The target is a Chloroflexota protein containing a putative MazG NTP pyrophosphohydrolase catalytic core domain (the sequence may cover just one domain): MEFQKMVHRAMDLRKKYDLKETELYGSSSTASQLAEGFASDVSNLIKFMQAEHGQRDIANSTDRIESQLAHCLWSVITISQMRGIDLERAFMESMDRLETHMMEADE

The starting design is a 94-residue minibinder: MSLFELLKKIKENPAETDASDLKELKEFIEEPPSGFHQRPILSVLDSIVNFLSTNDVSPDFKKEHIEFFKEIAENENAYDAISKRAQSAVNYLE

The predicted pose of the binder on its target:
């Protein structure tokens, strides 16, 4: 329930962005283009974490980490929905598979 | 003015872009709101470079835009892709 509310919210916002992007340059983002934005969000997350360790002088780096994580989640949600992926199921199955690999190594 | 309104203004009327427009865009780049996406900004930055490269503009107009790109290239708060694109613009236009 709560995850599906987040999905609904994310896709509502993506739809508004699609309209504005179409107005600006004639098309909306493809899943691949959103994946490129996701890569940039991850790169920025690393940059802001480096700032927390004093490796960079970036203003408001802690607040930027929170926003960057939210942007990463938005990217994952939108890409999954555009590809028709049931993200919740995919996540749970992936966690089960990783746990199985870990237990096999212990055996 | 909203970010998309500003971007549309600049893209549609690049010869009419003034210092106020560039300052406002720089402010969005430096402190992007939650949900701020780099692709619309990169598209307009590319449009600016294309305009400056394919049209005769005053030296002062070109210099003002080059200084704008330099400020963005040096901005550690901006998305890396935006800062790198701005540096590429400086290298190409200078």
């Amino acid at each position: 329930m709560e995850f599906q509310k987040m999905v609904h919210r994310a896709m509502d916002l993506r739809k508004k962005y699609d309209l504005k992007e179409t107005e600006l340059y004639g098309s909306s983002s493809t899943a691949s283009q959103l994946a490129e934005g996701f890569a940039s969000d991850v790169s920025n997350l690393i940059k802001f974490m480096q700032a927390e360790h004093g490796q960079r002088d970036i203003a408001n780096s802690t607040d930027r980490i929170e926003s960057q994580l939210a942007h990463c989640l938005w990217s994952v949600i939108t890409i999954s929905q555009m590809r028709g992926i049931d993200l919740e199921r995919a996540f749970m199955e992936s966690m089960d598979r990783l746990e199985t690999h870990m237990m096999e190594a212990d055996e | 003015m909203s970010l998309f309104e500003l971007l549309k203004k600049i893209k549609e009327n690049p010869a009419e872009t003034d210092a106020s427009d560039l300052k406002e865009l720089k402010e969005f780049i430096e402190e992007p709101p939650s949900g701020f996406h780099q692709r619309p900004i990169l598209s307009v930055l590319d449009s600016i470079v294309n305009f400056l490269s394919t049209n005769d503009v005053s030296p002062d107009f070109k210099k003002e835009h080059i200084e704008f790109f330099k400020e963005i290239a040096e901005n550690e708060n901006a998305y890396d892709a935006i800062s790198k694109r701005a540096q590429s613009a400086v290298n190409y236009l200078e």

The site is mostly helical. Binder helices 1 and 3 meet a partly hydrophobic target patch around Y17, L24 and Y25, while a binder loop and helix 5 reach the target's polar N44 and K47. Every structure and binding effect here is computed by a predictive model, not measured. Each round makes replacements in the incumbent, the best design so far.

## Round 1: F4->D + Q38->S

Benchmarked against the incumbent, the F4->D + Q38->S variant ranks lower for predicted binding. It has no reliable pose, so only the old contacts are known. In helix 1, F4 lies against target Y17, K20, E21 and L24; in helix 3, Q38 hydrogen-bonds to target S40. Aspartate offers little nonpolar surface and serine has less reach, so either could be responsible.

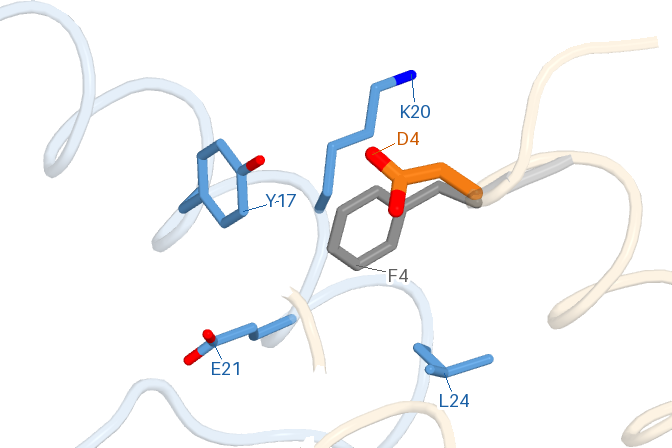
F4->D laid onto the earlier pose beside target Y17, K20, E21 and L24, with the old side chain gray, the new one orange and target residues blue. Throughout, dashed lines are the polar contacts of just the one model drawn; the text goes by what most predictions agree on, which may be fewer bonds.

## Round 2: K8->V + D80->W

Grafting K8->V + D80->W onto the incumbent loosens its predicted grip on the target. K8 (helix 1) forms a salt bridge with target E23, as D80 (helix 5) does with target K47. The variant cannot be placed with confidence, but removing these complementary charges is a plausible cause.

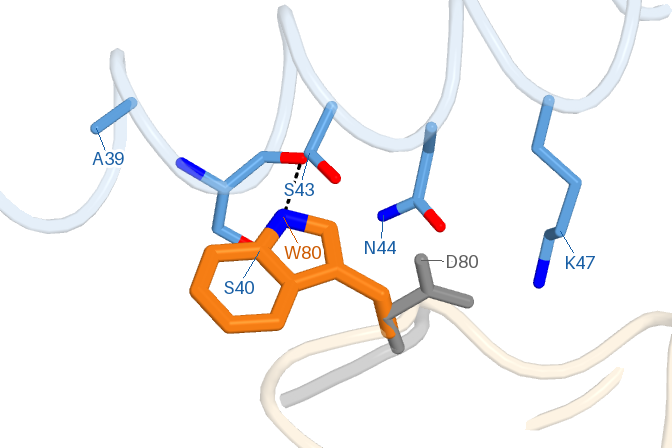
D80->W with target S40, S43, N44 and K47.

## Round 3: R39->L

R39->L yields a binder predicted to grip the target about as firmly as the incumbent. In helix 3, leucine loses arginine's hydrogen bond to target Y25 but still rests against target Y25 and Q33, suggesting that packing is enough here. R39 stays.

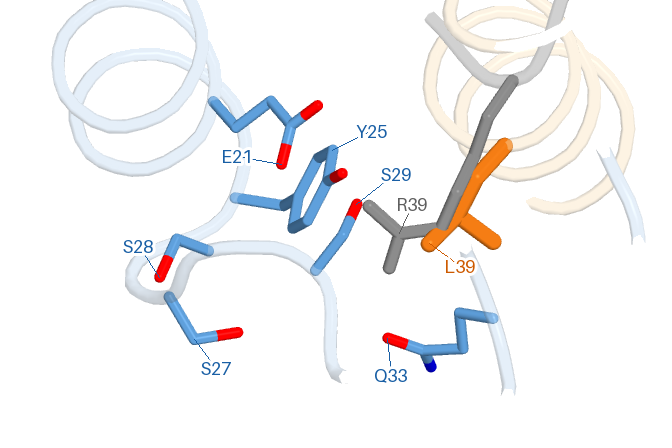
R39->L with target E21, Y25 and Q33.

## Round 4: L7->Y + K11->L

L7->Y + K11->L seems to diminish predicted affinity. Both helix 1 residues meet target L24, L7 by packing and K11 by a hydrogen bond to its backbone. Tyrosine may be too bulky, and leucine's side chain cannot donate that bond, though no dependable pose emerges to check either idea.

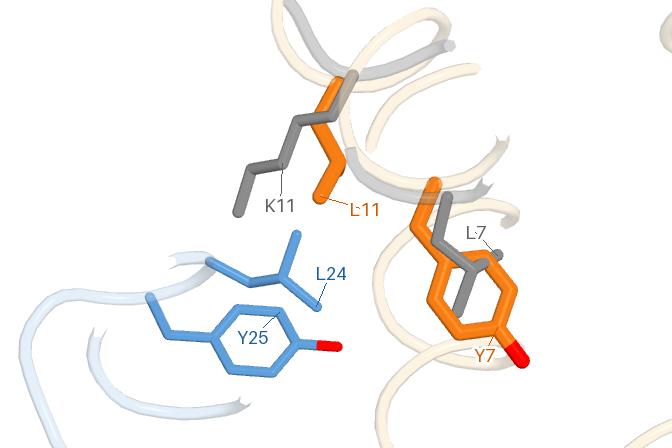
L7->Y + K11->L with target L24 and Y25.

## Round 5: L7->F + R39->F

Carrying L7->F + R39->F, the design is probably a weaker binder than the incumbent, by prediction. Its placement is uncertain. Rigid rings replace the leucine against target L24 and the flexible arginine against target Y25 and Q33, and either might fit poorly.

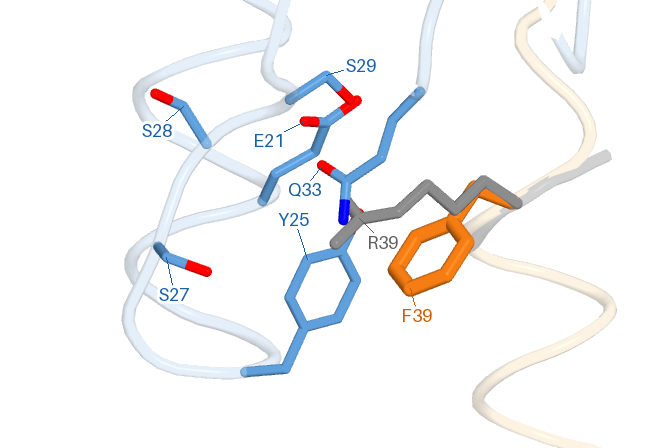
R39->F laid onto the earlier pose beside target E21, Y25 and Q33.

## Round 6: L7->M

Compared with the incumbent, the L7->M variant ranks lower for predicted binding. Even this mild replacement leaves the pose unresolved. Methionine is hydrophobic but unbranched and more flexible, so the contact with target L24 seems to depend on leucine's shape, which also fits the tyrosine and phenylalanine results.

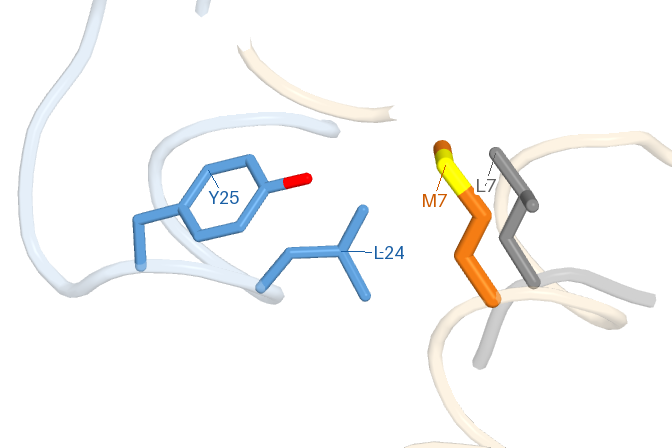
L7->M with target L24 and Y25.

## Round 7: E30->D + P33->V

Adding E30->D + P33->V to the incumbent improves its predicted grip. Position 30 in helix 2 only grazes target R64, before and after. In the following loop, P33 merely brushes target H71, whereas V33 packs against it and makes a backbone hydrogen bond to it. Removing proline's ring may let the loop settle closer, but neither replacement is tested alone. Both are carried forward.

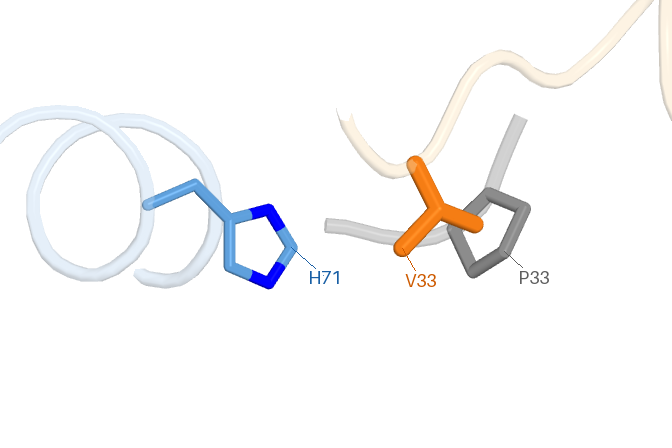
P33->V beside target H71, with the old binder laid onto the new pose.

## Round 8: K8->D + V44->P

K8->D + V44->P yields a binder predicted to grip far less firmly than the incumbent. No trustworthy pose results. Aspartate puts a negative charge where K8 pairs with target E23, and proline may distort helix 3 where V44 meets target L24.

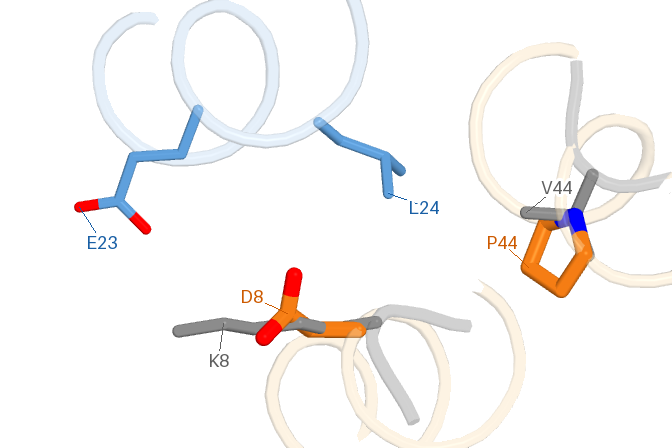
K8->D + V44->P with target E23 and L24.

## Round 9: G35->F + V44->Y

G35->F + V44->Y appears to cut predicted affinity sharply. In helix 3, G35 comes close enough to target D41 for a backbone hydrogen bond, and V44 sits against target L24. Large rings could crowd either spot, but without a credible pose this remains an inference.

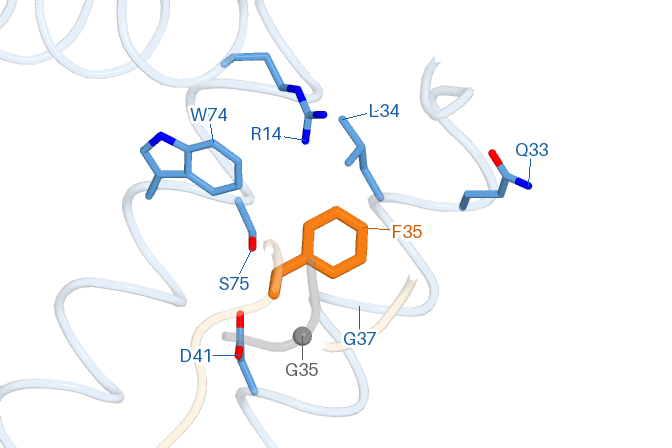
G35->F with target L34, G37, D41 and W74.

## Round 10: V44->G

Carrying V44->G, the design is expected to be a weaker binder than the incumbent. Glycine makes no lasting contact with the target, so the packing against target L24 is lost, and helix 3 may also loosen. Together with the proline and tyrosine variants, this suggests a need for a compact hydrophobic side chain that fits within the helix.

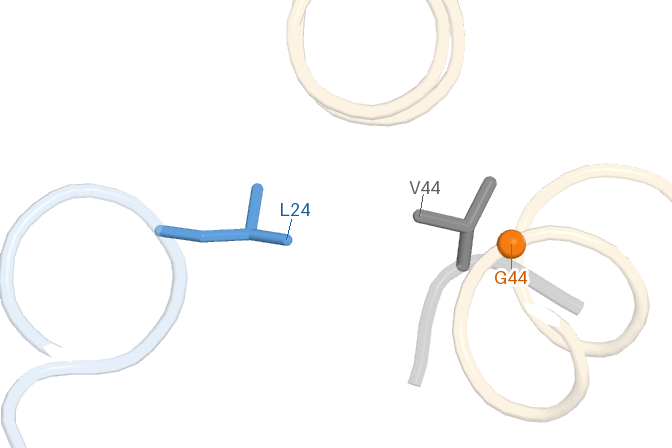
V44->G with target L24.

## Round 11: F36->Q

Benchmarked against the incumbent, the F36->Q variant ranks higher for predicted binding. In helix 3, F36 lies among target L34, W74, S75 and T78. Glutamine keeps the packing on L34 and W74 and adds hydrogen bonds to target R14 and T78, so its amide apparently satisfies polar groups that a phenyl ring cannot.

Elsewhere, binder S34 gains contact with target H71, and binder Y79 packs on target D41 and hydrogen-bonds to target Q68. Q36 joins the incumbent.

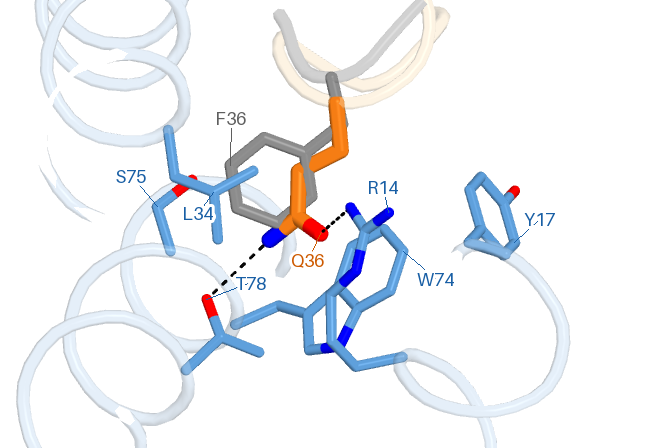
F36->Q with target R14, L34, W74 and T78.

## Round 12: Q36->W + A78->D

Grafting Q36->W + A78->D onto the incumbent weakens its predicted hold. Tryptophan spreads over target L13, R14, Y17, L34, W74 and T78, but gives up glutamine's hydrogen bonds. In the loop before helix 5, D78 loses A78's backbone bond to target K47 and finds no stable partner.

Binder E76 also loses its backbone bond to target K47, and binder Q38 and Y79 lose contact with target S40. The wider packing apparently fails to offset these losses, which cannot be assigned to one replacement.

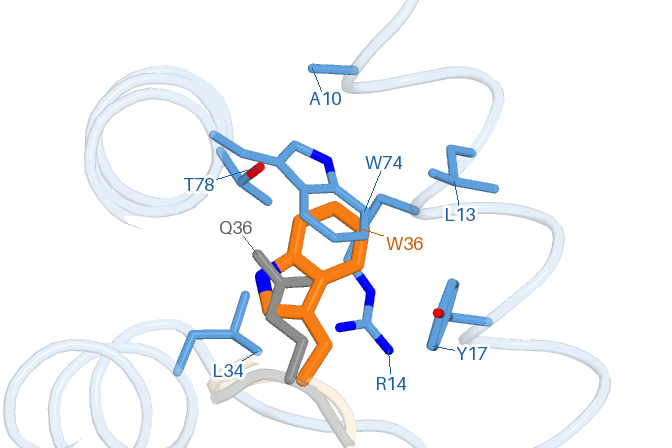
Q36->W with target L13, R14, Y17, L34, W74 and T78.

## Round 13: S43->F + Y79->L

S43->F + Y79->L yields a binder predicted to grip more firmly than the incumbent. In helix 3, S43 touches only target Y25, while F43 covers target L24 too, plausibly burying more nonpolar surface. In the loop, L79 keeps tyrosine's packing on target S40 and N44 but drops its hydrogen bonds to target D41 and Q68. Binder D80 gains a hydrogen bond to target S43. The credit cannot be divided, and both replacements are kept.

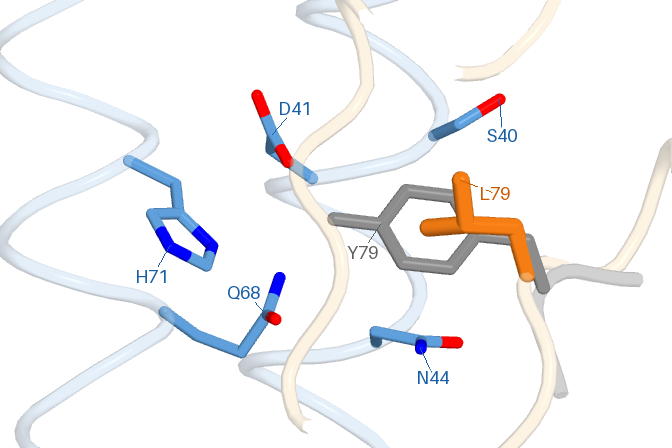
Y79->L with target S40, D41, N44 and Q68.

## Round 14: E31->Q + R39->L

E31->Q + R39->L seems to leave predicted affinity intact. Loop position 31 only skims target R64, charged or not. R39 now packs on target Q33 alone, and leucine adds target Y25 to no evident benefit, much as in round 3. Neither replacement is adopted.

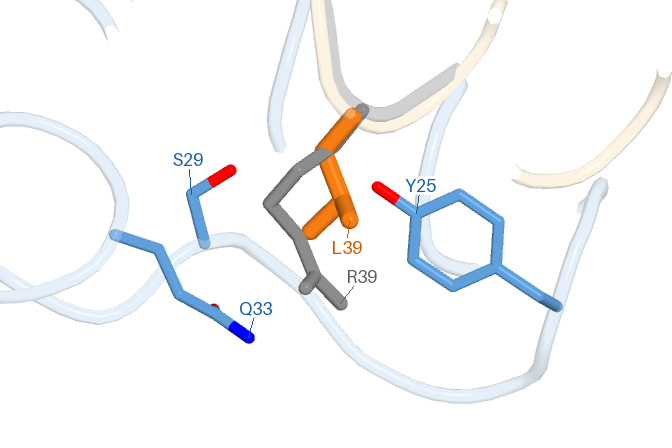
R39->L with target Y25, S29 and Q33.

## Round 15: N50->D

Carrying N50->D, the binder is probably no different from the incumbent in predicted strength. Neither residue at this helix 3 position holds a contact with the target, so the new charge presumably has nothing to act on. N50 stays.

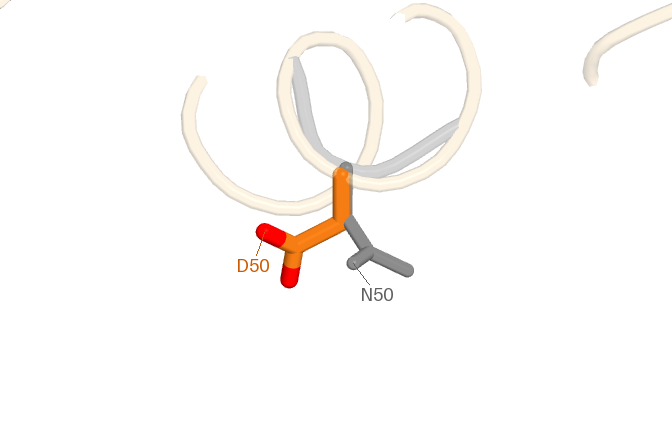
N50->D, with no target residue near enough to draw.

## Round 16: E76->D + A78->G

Set against the incumbent, the E76->D + A78->G variant ranks about equally for predicted binding. Both loop positions keep their backbone bonds to target K47. D76 trades packing on target I58 for a salt bridge with target R56, and G78 adds a backbone bond to target N44. However, binder D30 loses the salt bridge it has by now formed with target R64, and binder N77 loses its backbone bond to target N44. Gains and losses may cancel, and the incumbent stands.

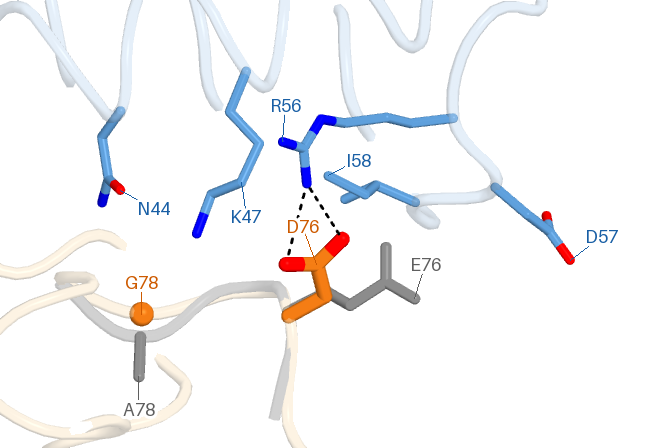
E76->D + A78->G with target N44, K47, R56 and I58.

## Round 17: E76->K

Grafting E76->K onto the incumbent leaves its predicted grip essentially unchanged. Lysine loses the contact with target I58 but keeps the backbone bond to target K47, while binder P32 picks up contact with target R64. Tolerance of a charge reversal suggests that position 76 works mainly through its backbone. E76 is retained.

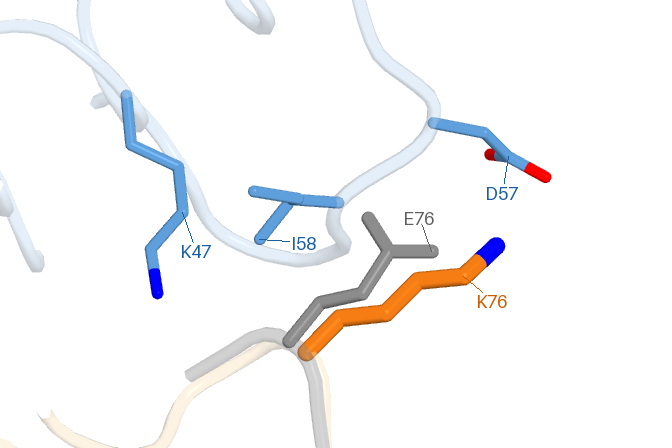
E76->K with target K47, D57 and I58.

## Round 18: V33->P + F43->D

V33->P + F43->D yields a binder predicted to grip about as firmly as the incumbent. V33 by now has only marginal contact with target D41, Q68 and H71, and proline makes backbone bonds to Q68 and H71. D43 keeps target Y25 but loses target L24. Binder P32 gains contact with target R64, and binder R39 a salt bridge with target E21.

These gains may compensate for the lost ring, so neither V33 nor F43 looks indispensable. The incumbent keeps both.

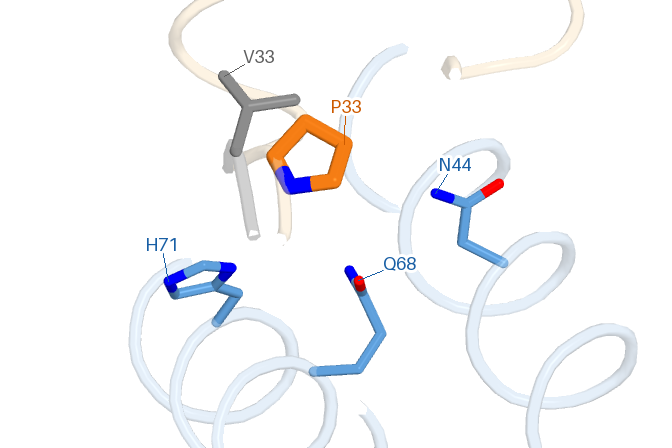
V33->P with target N44, Q68 and H71.

## Round 19: F4->H

F4->H seems to lower predicted affinity. Histidine still rests on target K20 and adds a hydrogen bond to target E23, but loses phenylalanine's packing on target Y17 and E21. As with aspartate in round 1, a more polar side chain appears a poor substitute for the hydrophobic ring.

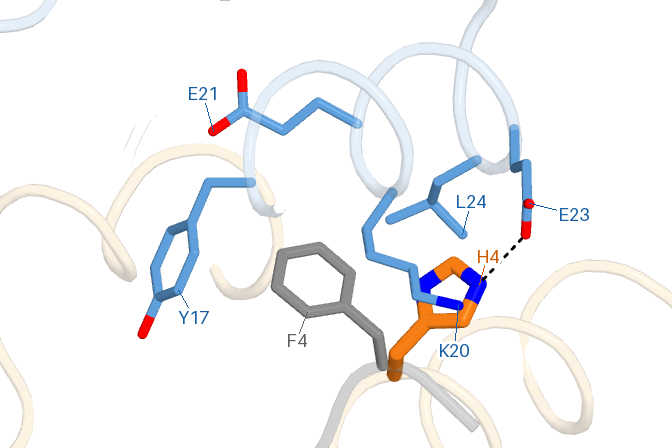
F4->H with target Y17, K20, E21 and E23.

## The resulting design

The overall best is the round 13 design, which carries E30->D + P33->V + F36->Q + S43->F + Y79->L. It has a confidently modelled interface and is predicted to bind far better than the start.

Its sequence is: MSLFELLKKIKENPAETDASDLKELKEFIDEPVSGQHQRPILFVLDSIVNFLSTNDVSPDFKKEHIEFFKEIAENENALDAISKRAQSAVNYLE

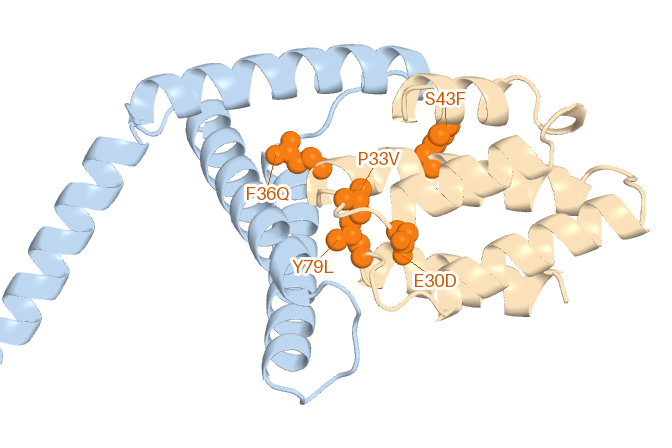
The final complex, with the target pale blue, the binder pale orange and side chains that differ from the start as orange spheres.

## What this target wants

The predictions favor closely fitted hydrophobic side chains on the target's Y17 to Y25 patch: phenylalanine at binder position 4, leucine at 7 and valine at 44, each supported by a replacement tested alone. At binder position 36 they favor glutamine, which packs on target L34 and W74 while hydrogen-bonding to target R14 and T78.

Evidence from paired replacements is less direct. It supports keeping binder G35 small, K8 positive beside target E23 and D80 negative beside target K47, and preserving the backbone bonds from binder 76 and 78 to target K47. D30 with V33, and F43 with L79, help as pairs. Binder positions 31, 39, 50 and 76 allow some variation.

The changes to avoid, on these predictions, are polar residues at binder position 4, reshaping 7, and glycine at 44. Proline at 44, large rings at 35, 36 or 44, aspartate at 78 and removal of the charges at 8 and 80 also look risky.